The target is a DUF4019 domain-containing protein from Aureimonas sp. Leaf324: MLVRTTFVSFGQAIETGNYSMLRDLASPGFRKRYSEAGLEQALAPLREAALQFGDAVLVVPRINAFERKGEGLIEIAGVWPSSPRASRYRLVFQAGSGAWQLFGFEVSAADDGEHAKAPR

The starting design is an 81-residue minibinder: SSEVRLRFHKIFPPPKEEAERDRRRARRLARRILARGRNVLVYASTEPDEDGLFPYLALVEAPRSVPVPERSRRALEELLR

Predicted starting complex, target first:
Amino acid sequence: MLVRTTFVSFGQAIETGNYSMLRDLASPGFRKRYSEAGLEQALAPLREAALQFGDAVLVVPRINAFERKGEGLIEIAGVWPSSPRASRYRLVFQAGSGAWQLFGFEVSAADDGEHAKAPR
Amino acid sequence: SSEVRLRFHKIFPPPKEEAERDRRRARRLARRILARGRNVLVYASTEPDEDGLFPYLALVEAPRSVPVPERSRRALEELLR
């Protein structure tokens, strides 16, 4: 759920230039650091690499690690079956208001032979 | 290769120690890309936030046919400093 929702918001933001959905999922600290204009600049690398996350509501992401980081943070890492190349991801969420809120992320192209597999 | 590839993209400031580690890793990667004769586009916040953290850092590897914007060139110079 968390991973899928996050990638839906990335794809929507990149395609439309509307960052409201992403900001609504994010922690207060994330929103403080990124205005909508700031997010356009911060997310530009995803557009530059022409990443397509697919119909993310239908994707079952590969999750390789789950870690409690203390201070109300969790980390989820894995591979997302993006085009033109799968993406390694690390997402950090903060507990707040009865939900996990996006605190930050790291994304990079996966190795040439690496594919995200449907784990189910 | 003609591929444009997202080599590193981090958006949020972890603690300063992790941020410094990220910048060192990005520097090494940028040098490797340049040594291969390809362009590297650097996306970096130019100002720290109120906590002294740089909110984002990214590297995109691209063929020489992809132009490098001036902002990216300046960010690369700062990264390699």
């Amino acid at each position: 759920m968390l991973v899928r929702t996050t990638f839906v918001s990335f794809g929507q933001a990149i395609e439309t230039g509307n960052y409201s959905m992403l900001r609504d999922l994010a922690s207060p600290g994330f929103r403080k650091r990124y205005s909508e204009a700031g997010l356009e600049q911060a997310l530009a690398p995803l557009r530059e690499a022409a990443l397509q996350f697919g119909d993310a509501v239908l994707v079952v992401p590969r999750i390789n690690a789950f870690e409690r980081k203390g201070e109300g943070l969790i980390e989820i890492a894995g591979v997302w079956p993006s085009s033109p190349r799968a993406s390694r991801y690390r997402l950090v969420f903060q507990a707040g208001s009865g939900a996990w809120q996006l605190f930050g992320f790291e994304v990079s192209a996966a190795d040439d032979g690496e594919h995200a597999k449907a784990p189910r | 290769s003609s591929e444009v590839r997202l080599r590193f993209h981090k958006i949020f400031p972890p603690p300063k120690e992790e941020a410094e580690r990220d910048r060192r890793r990005a520097r090494r990667l940028a040098r490797r890309i340049l040594a291969r004769g390809r362009n590297v586009l650097v996306y970096a916040s130019t100002e720290p936030d109120e906590d002294g953290l740089f909110p984002y850092l990214a590297l995109v590897e691209a063929p020489r046919s992809v132009p490098v914007p001036e902002r990216s060139r300046r960010a690369l110079e700062e990264l390699l400093r």

The binder's first strand pairs with a target strand, making backbone hydrogen bonds to Phe105, Val107 and Ala109. Its second and third strands lie against the target helix bearing Ala42, Pro45 and Glu48, while its loops reach the target's Lys32, Arg33 and Tyr34. All structures and binding outcomes here are computed, not measured. Each variant mutates the best binder so far, called the parent sequence.

## Variant 1

Pro13Leu is predicted to bind far more weakly. In the parent, this proline sits just past the first strand, against the target's Arg33. The variant has no reliable pose, perhaps because the loop depends on proline's rigidity. The parent stays.

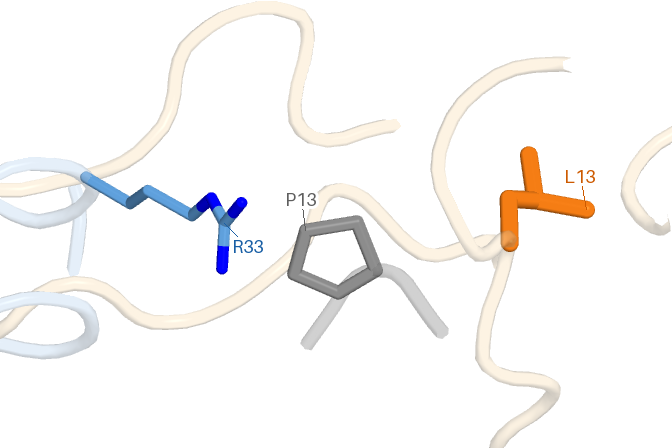
Pro13Leu overlaid on the parent's pose near Arg33, with the old side chain gray, the new one orange and target residues blue. In every panel, a dashed line is a polar contact in that particular model; the text goes by what most predictions agree on, which may be fewer bonds.

## Variant 2

With His9Leu, Asp51Trp and Glu70Pro, computed binding goes up. On the first strand, His9 touches the target's Leu43, Pro45, Leu46 and Phe105 and hydrogen-bonds to Ala42's backbone. Leu9 retains only the Leu46 and Phe105 packing, plus the backbone bond to Val107, but may suit these nonpolar surroundings better.

Loop residue 51 trades a salt bridge with the target's Arg33 for glancing contact with Lys32 and Arg33. Helical position 70 stays off the interface. No mutation can be credited alone, and all three enter the parent sequence.

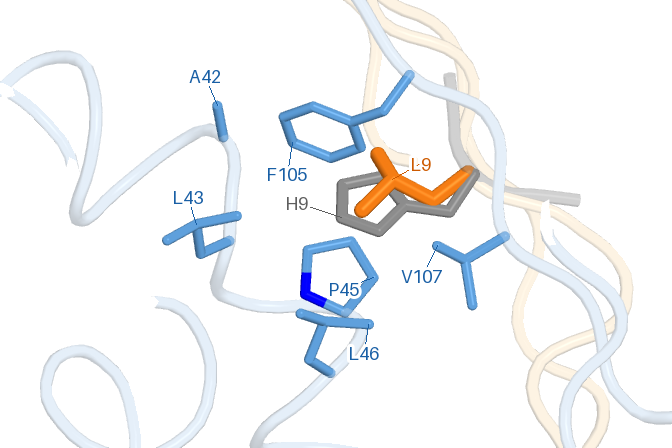
His9Leu among the target's Ala42, Leu43, Pro45, Leu46, Phe105 and Val107.

## Variant 3

Leu6Arg, Pro13Asp, Phe54Lys and Ala58Gly together are predicted to bind much worse, and no dependable pose emerges. In the parent, first-strand Leu6 rests on the target's Pro45, Val107 and Ser108, Pro13 on Phe103, and third-strand Ala58 on Pro45. Loop residue Phe54 has no lasting contact. Introducing charge at nonpolar contacts or loosening a strand with glycine could each be costly. None is kept.

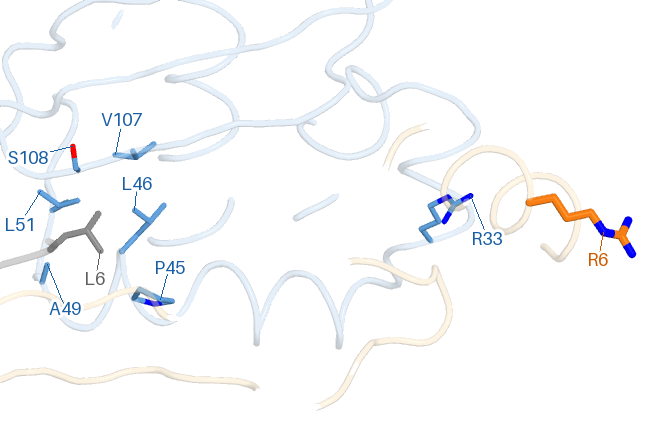
Leu6Arg overlaid on the parent's pose, near the target's Pro45, Leu46, Val107 and Ser108.

## Variant 4

Combining Leu6Met, Phe12Ile and Leu53Ile sends computed binding sharply down, leaving the pose uncertain. The parent's Phe12, just after the first strand, spreads over the target's Arg90, Val92 and Gly104 through Glu106, a surface isoleucine may cover poorly. Flexible methionine could also disturb Leu6's fit, while loop residue Leu53 only grazes the target's Arg33. The parent is unchanged.

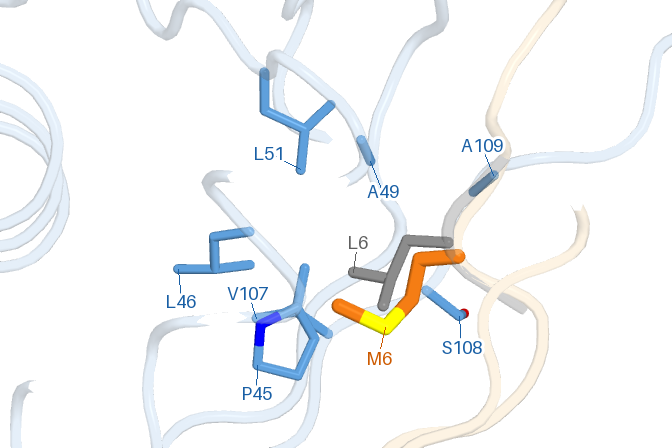
Leu6Met overlaid on the parent's pose, beside the target's Pro45, Leu51, Val107 and Ala109.

## Variant 5

Leu6Tyr alone is predicted to bind far more weakly. Tyrosine reaches the target's Leu46 and hydrogen-bonds to Val107's backbone, but loses both the Pro45 contact and the backbone bond to Ala109. The binder's Val4 and Arg5 lose packing too, suggesting that the bulky ring pries this end of the strand away. Leucine stays.

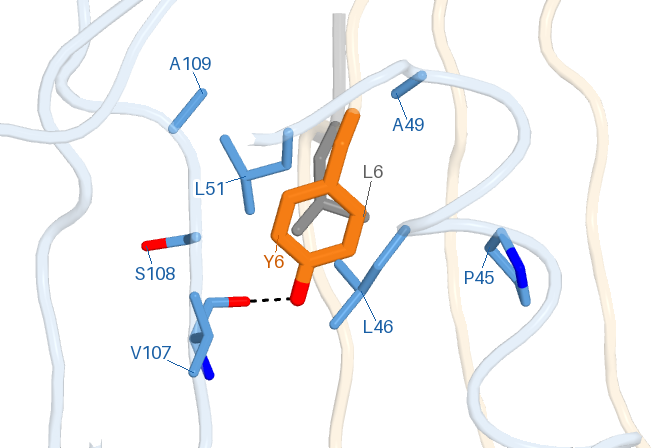
Leu6Tyr with the target's Pro45, Leu46, Val107, Ser108 and Ala109.

## Variant 6

Leu53Phe leaves computed binding about level. Leucine only brushes the target's Arg33, and phenylalanine finds no stable partner, so this loop position seems peripheral. The mutation is not adopted.

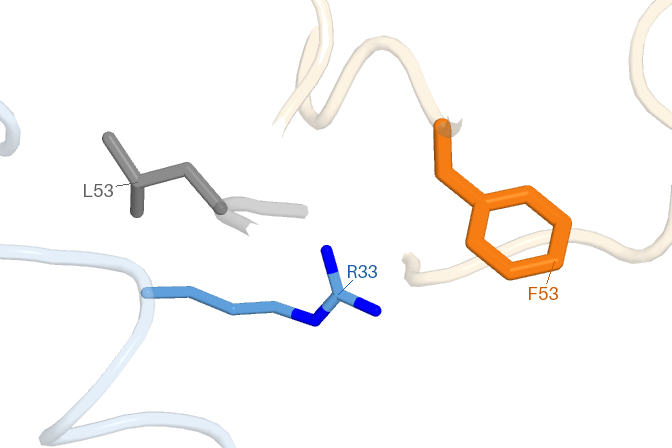
Leu53Phe near the target's Arg33, with the parent overlaid on the variant's pose.

## Variant 7

The variant carrying Glu3Asp, Tyr43Phe and Leu53Thr is predicted to bind worse. Near the N-terminus, Asp3 loses glutamate's salt bridge to the target's Arg85, plausibly because it is shorter. Second-strand Phe43 keeps tyrosine's packing on the target's Ala44 and Pro45 and adds Glu48, while Thr53 loses a faint Arg33 contact. The salt bridge is a likely but untested explanation. The parent stands.

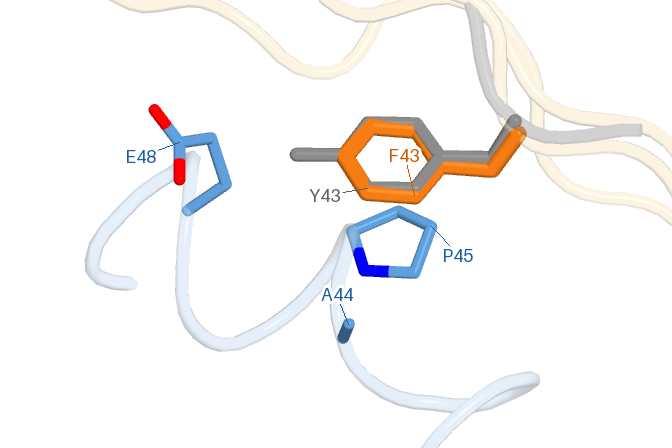
Tyr43Phe against the target's Ala44, Pro45 and Glu48.

## Variant 8

Tyr56Asn makes computed binding drop steeply. The third-strand tyrosine leans on the target's Ala42, and with the smaller, polar asparagine no convincing pose is found. That contact alone hardly explains so large a change. Tyr56 stays in the parent.

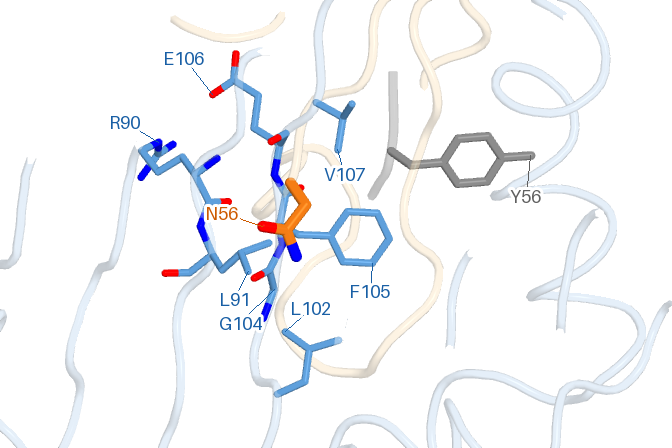
Tyr56Asn overlaid on the parent's pose, with target residues including Arg90, Phe105 and Val107.

## Variant 9

Phe12Trp, Asp49Lys, Gly52Gln and Phe54Ile, all in loops, are together predicted to bind much more weakly. Trp12 holds none of phenylalanine's contacts with the target strands, so the larger ring may not fit. Lys49 loses a slight contact with the target's Arg33 and could repel it. Positions 52 and 54 have no consistent contact before or after. All are discarded.

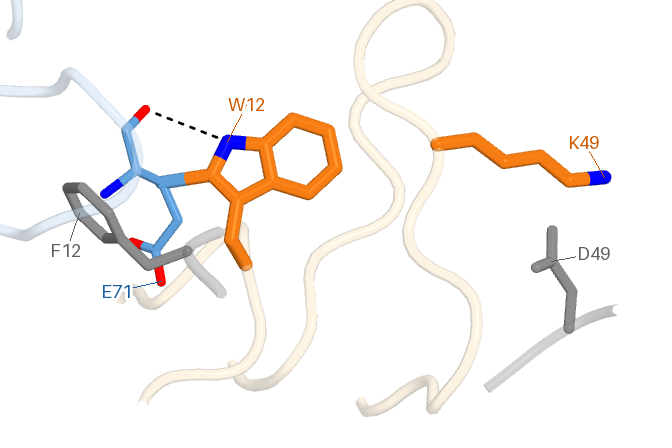
Phe12Trp and Asp49Lys with the target's Glu71, the parent overlaid on the variant's pose.

## Variant 10

Pro14Ser is predicted to bind more tightly. Neither residue at this loop position holds on to the target. However, the binder's Phe12 gains contact with the target's Phe103, while Leu9 loses Phe105. A more flexible backbone may let the loop settle better. Ser14 joins the parent sequence.

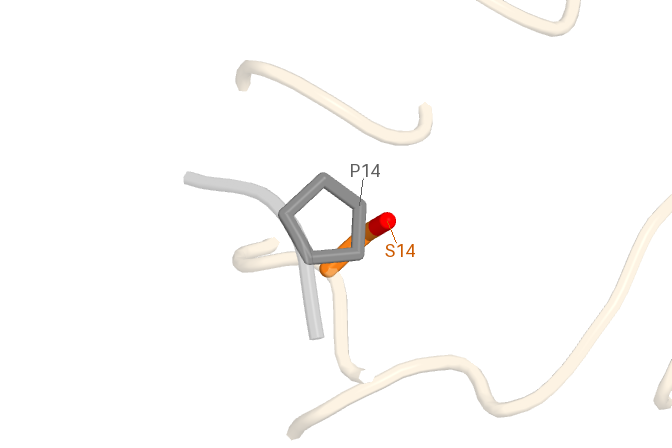
Pro14Ser, with no target residue close enough to draw.

## Variant 11

Tyr56Asn, now alongside Ser14, is again predicted to bind far worse. The parent's tyrosine still lies on the target's Ala42, and the variant again lacks a trustworthy pose. Ser14 does not offset the change, and the parent stays.

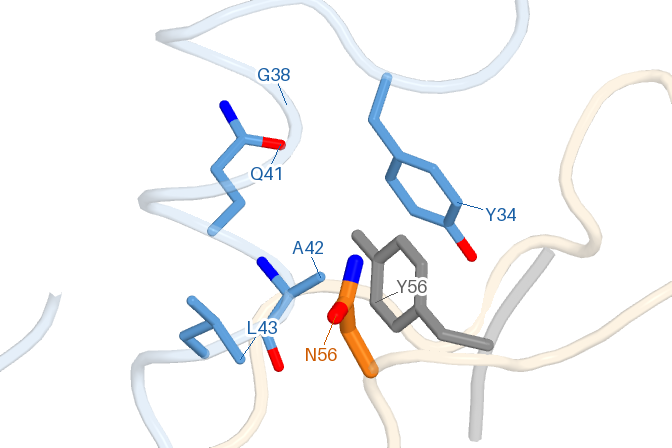
Tyr56Asn overlaid on the parent's pose, near the target's Tyr34, Gln41 and Ala42.

## Variant 12

With Arg7Lys, computed binding is essentially unchanged. This first-strand arginine skims the target's Ser108, and lysine skims Ser108 and Ala109. The swap preserves charge at a marginal contact and is not carried forward.

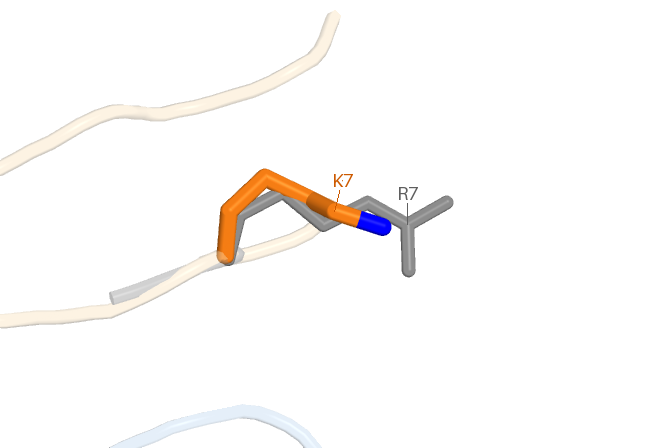
Arg7Lys, with no target residue near enough to show.

## Variant 13

Val66Ala is predicted to bind about as well as the parent. Shortening this loop side chain removes a light touch on the target's Glu48, which apparently contributes little. Valine is retained.

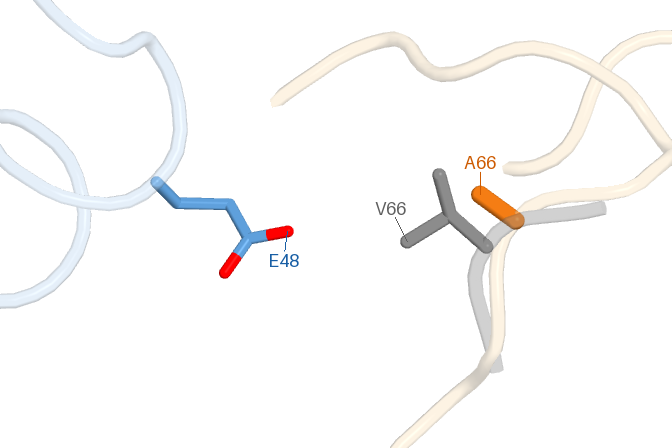
Val66Ala near the target's Glu48.

## Variant 14

Ser45Pro, Leu53Asn, Tyr56Asn and Ser65Asp together are predicted to bind better. Asn56 contacts the target's Ala42, as tyrosine does, and the three loop positions make no sustained target contact before or after.

Tyr56Asn alone lowers computed binding twice, so its effect depends on its companions. They may stabilize the binder's local shape, with proline stiffening a loop, but the contacts do not explain the reversal. All four enter the parent sequence.

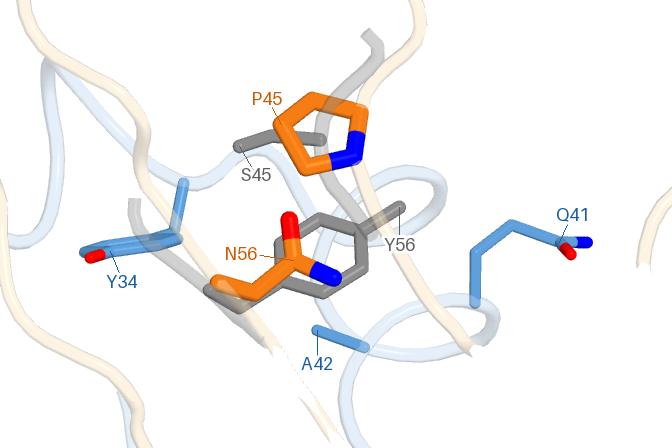
Tyr56Asn and Ser45Pro, with the target's Tyr34, Gln41 and Ala42.

## Variant 15

Under Arg7Lys, Ile11Leu and Phe12Ala, computed binding falls a long way. Lys7 changes little, as before. First-strand Leu11 preserves isoleucine's contacts with the target's Phe30, Tyr34, Ala42 and Phe105. Ala12 keeps a backbone hydrogen bond to the target's Tyr34 but loses all of the ring's packing, making it the likeliest cause. The parent is kept.

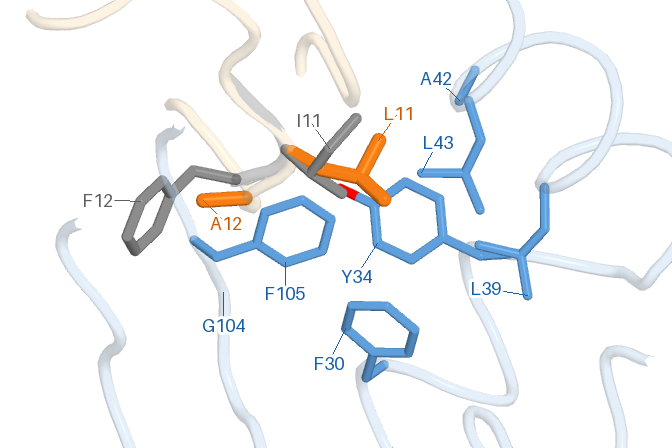
Ile11Leu and Phe12Ala beside the target's Phe30, Tyr34, Ala42, Gly104 and Phe105.

## Variant 16

Leu6Tyr, Leu9Tyr, Arg32Tyr and Val60Ala are predicted to bind far more weakly, with no well-defined pose. Tyrosines may crowd the paired strands where the parent's Leu6 and Leu9 meet the target's Val107 and Leu46, respectively. Third-strand Ala60 offers less surface than valine for the target's Pro45, and helical Arg32 has no regular target contact to lose. None is adopted.

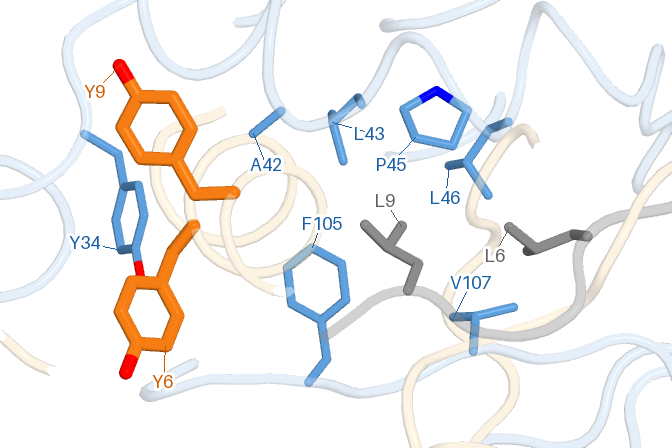
Leu6Tyr and Leu9Tyr overlaid on the parent's pose, near the target's Pro45, Leu46, Phe105 and Val107.

## The final design

Variant 14 is the best overall, predicted to bind far more tightly than the start, with a confidently modelled interface. It carries His9Leu, Pro14Ser, Ser45Pro, Asp51Trp, Leu53Asn, Tyr56Asn, Ser65Asp and Glu70Pro.

Final sequence: SSEVRLRFLKIFPSPKEEAERDRRRARRLARRILARGRNVLVYAPTEPDEWGNFPNLALVEAPRDVPVPPRSRRALEELLR

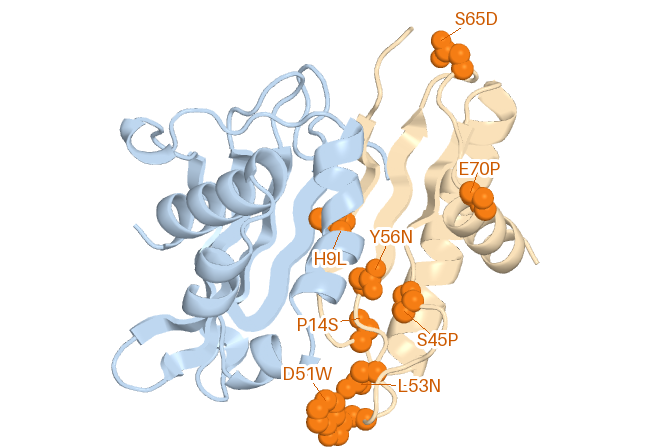
The final complex, with the target pale blue, the binder pale orange and side chains that differ from the start as orange spheres.

The predictions favor a binder strand paired with the target's Phe105 through Ala109 and lined with medium-sized nonpolar side chains. Leu6 covers the target's Val107, Leu9 meets Leu46, and Ile11 sits among Phe30, Tyr34, Ala42 and Phe105. Beyond the strand, they favor Phe12 lying across the target's sheet, rigid Pro13 against Arg33 and Phe103, and serine over proline at position 14.

In the favored model, the binder's Tyr43, Ala58 and Val60 cover the target's Pro45, Trp51 rests on Lys32 and Arg33, and Glu3 pairs with Arg85. Binder positions 7, 53 and 66 appear tolerant.

The predictions argue against tyrosine at position 6, replacing Pro13, and introducing Asn56 without its accompanying loop mutations. They also discourage smaller or larger side chains at position 12, although those appear only in combination with other mutations.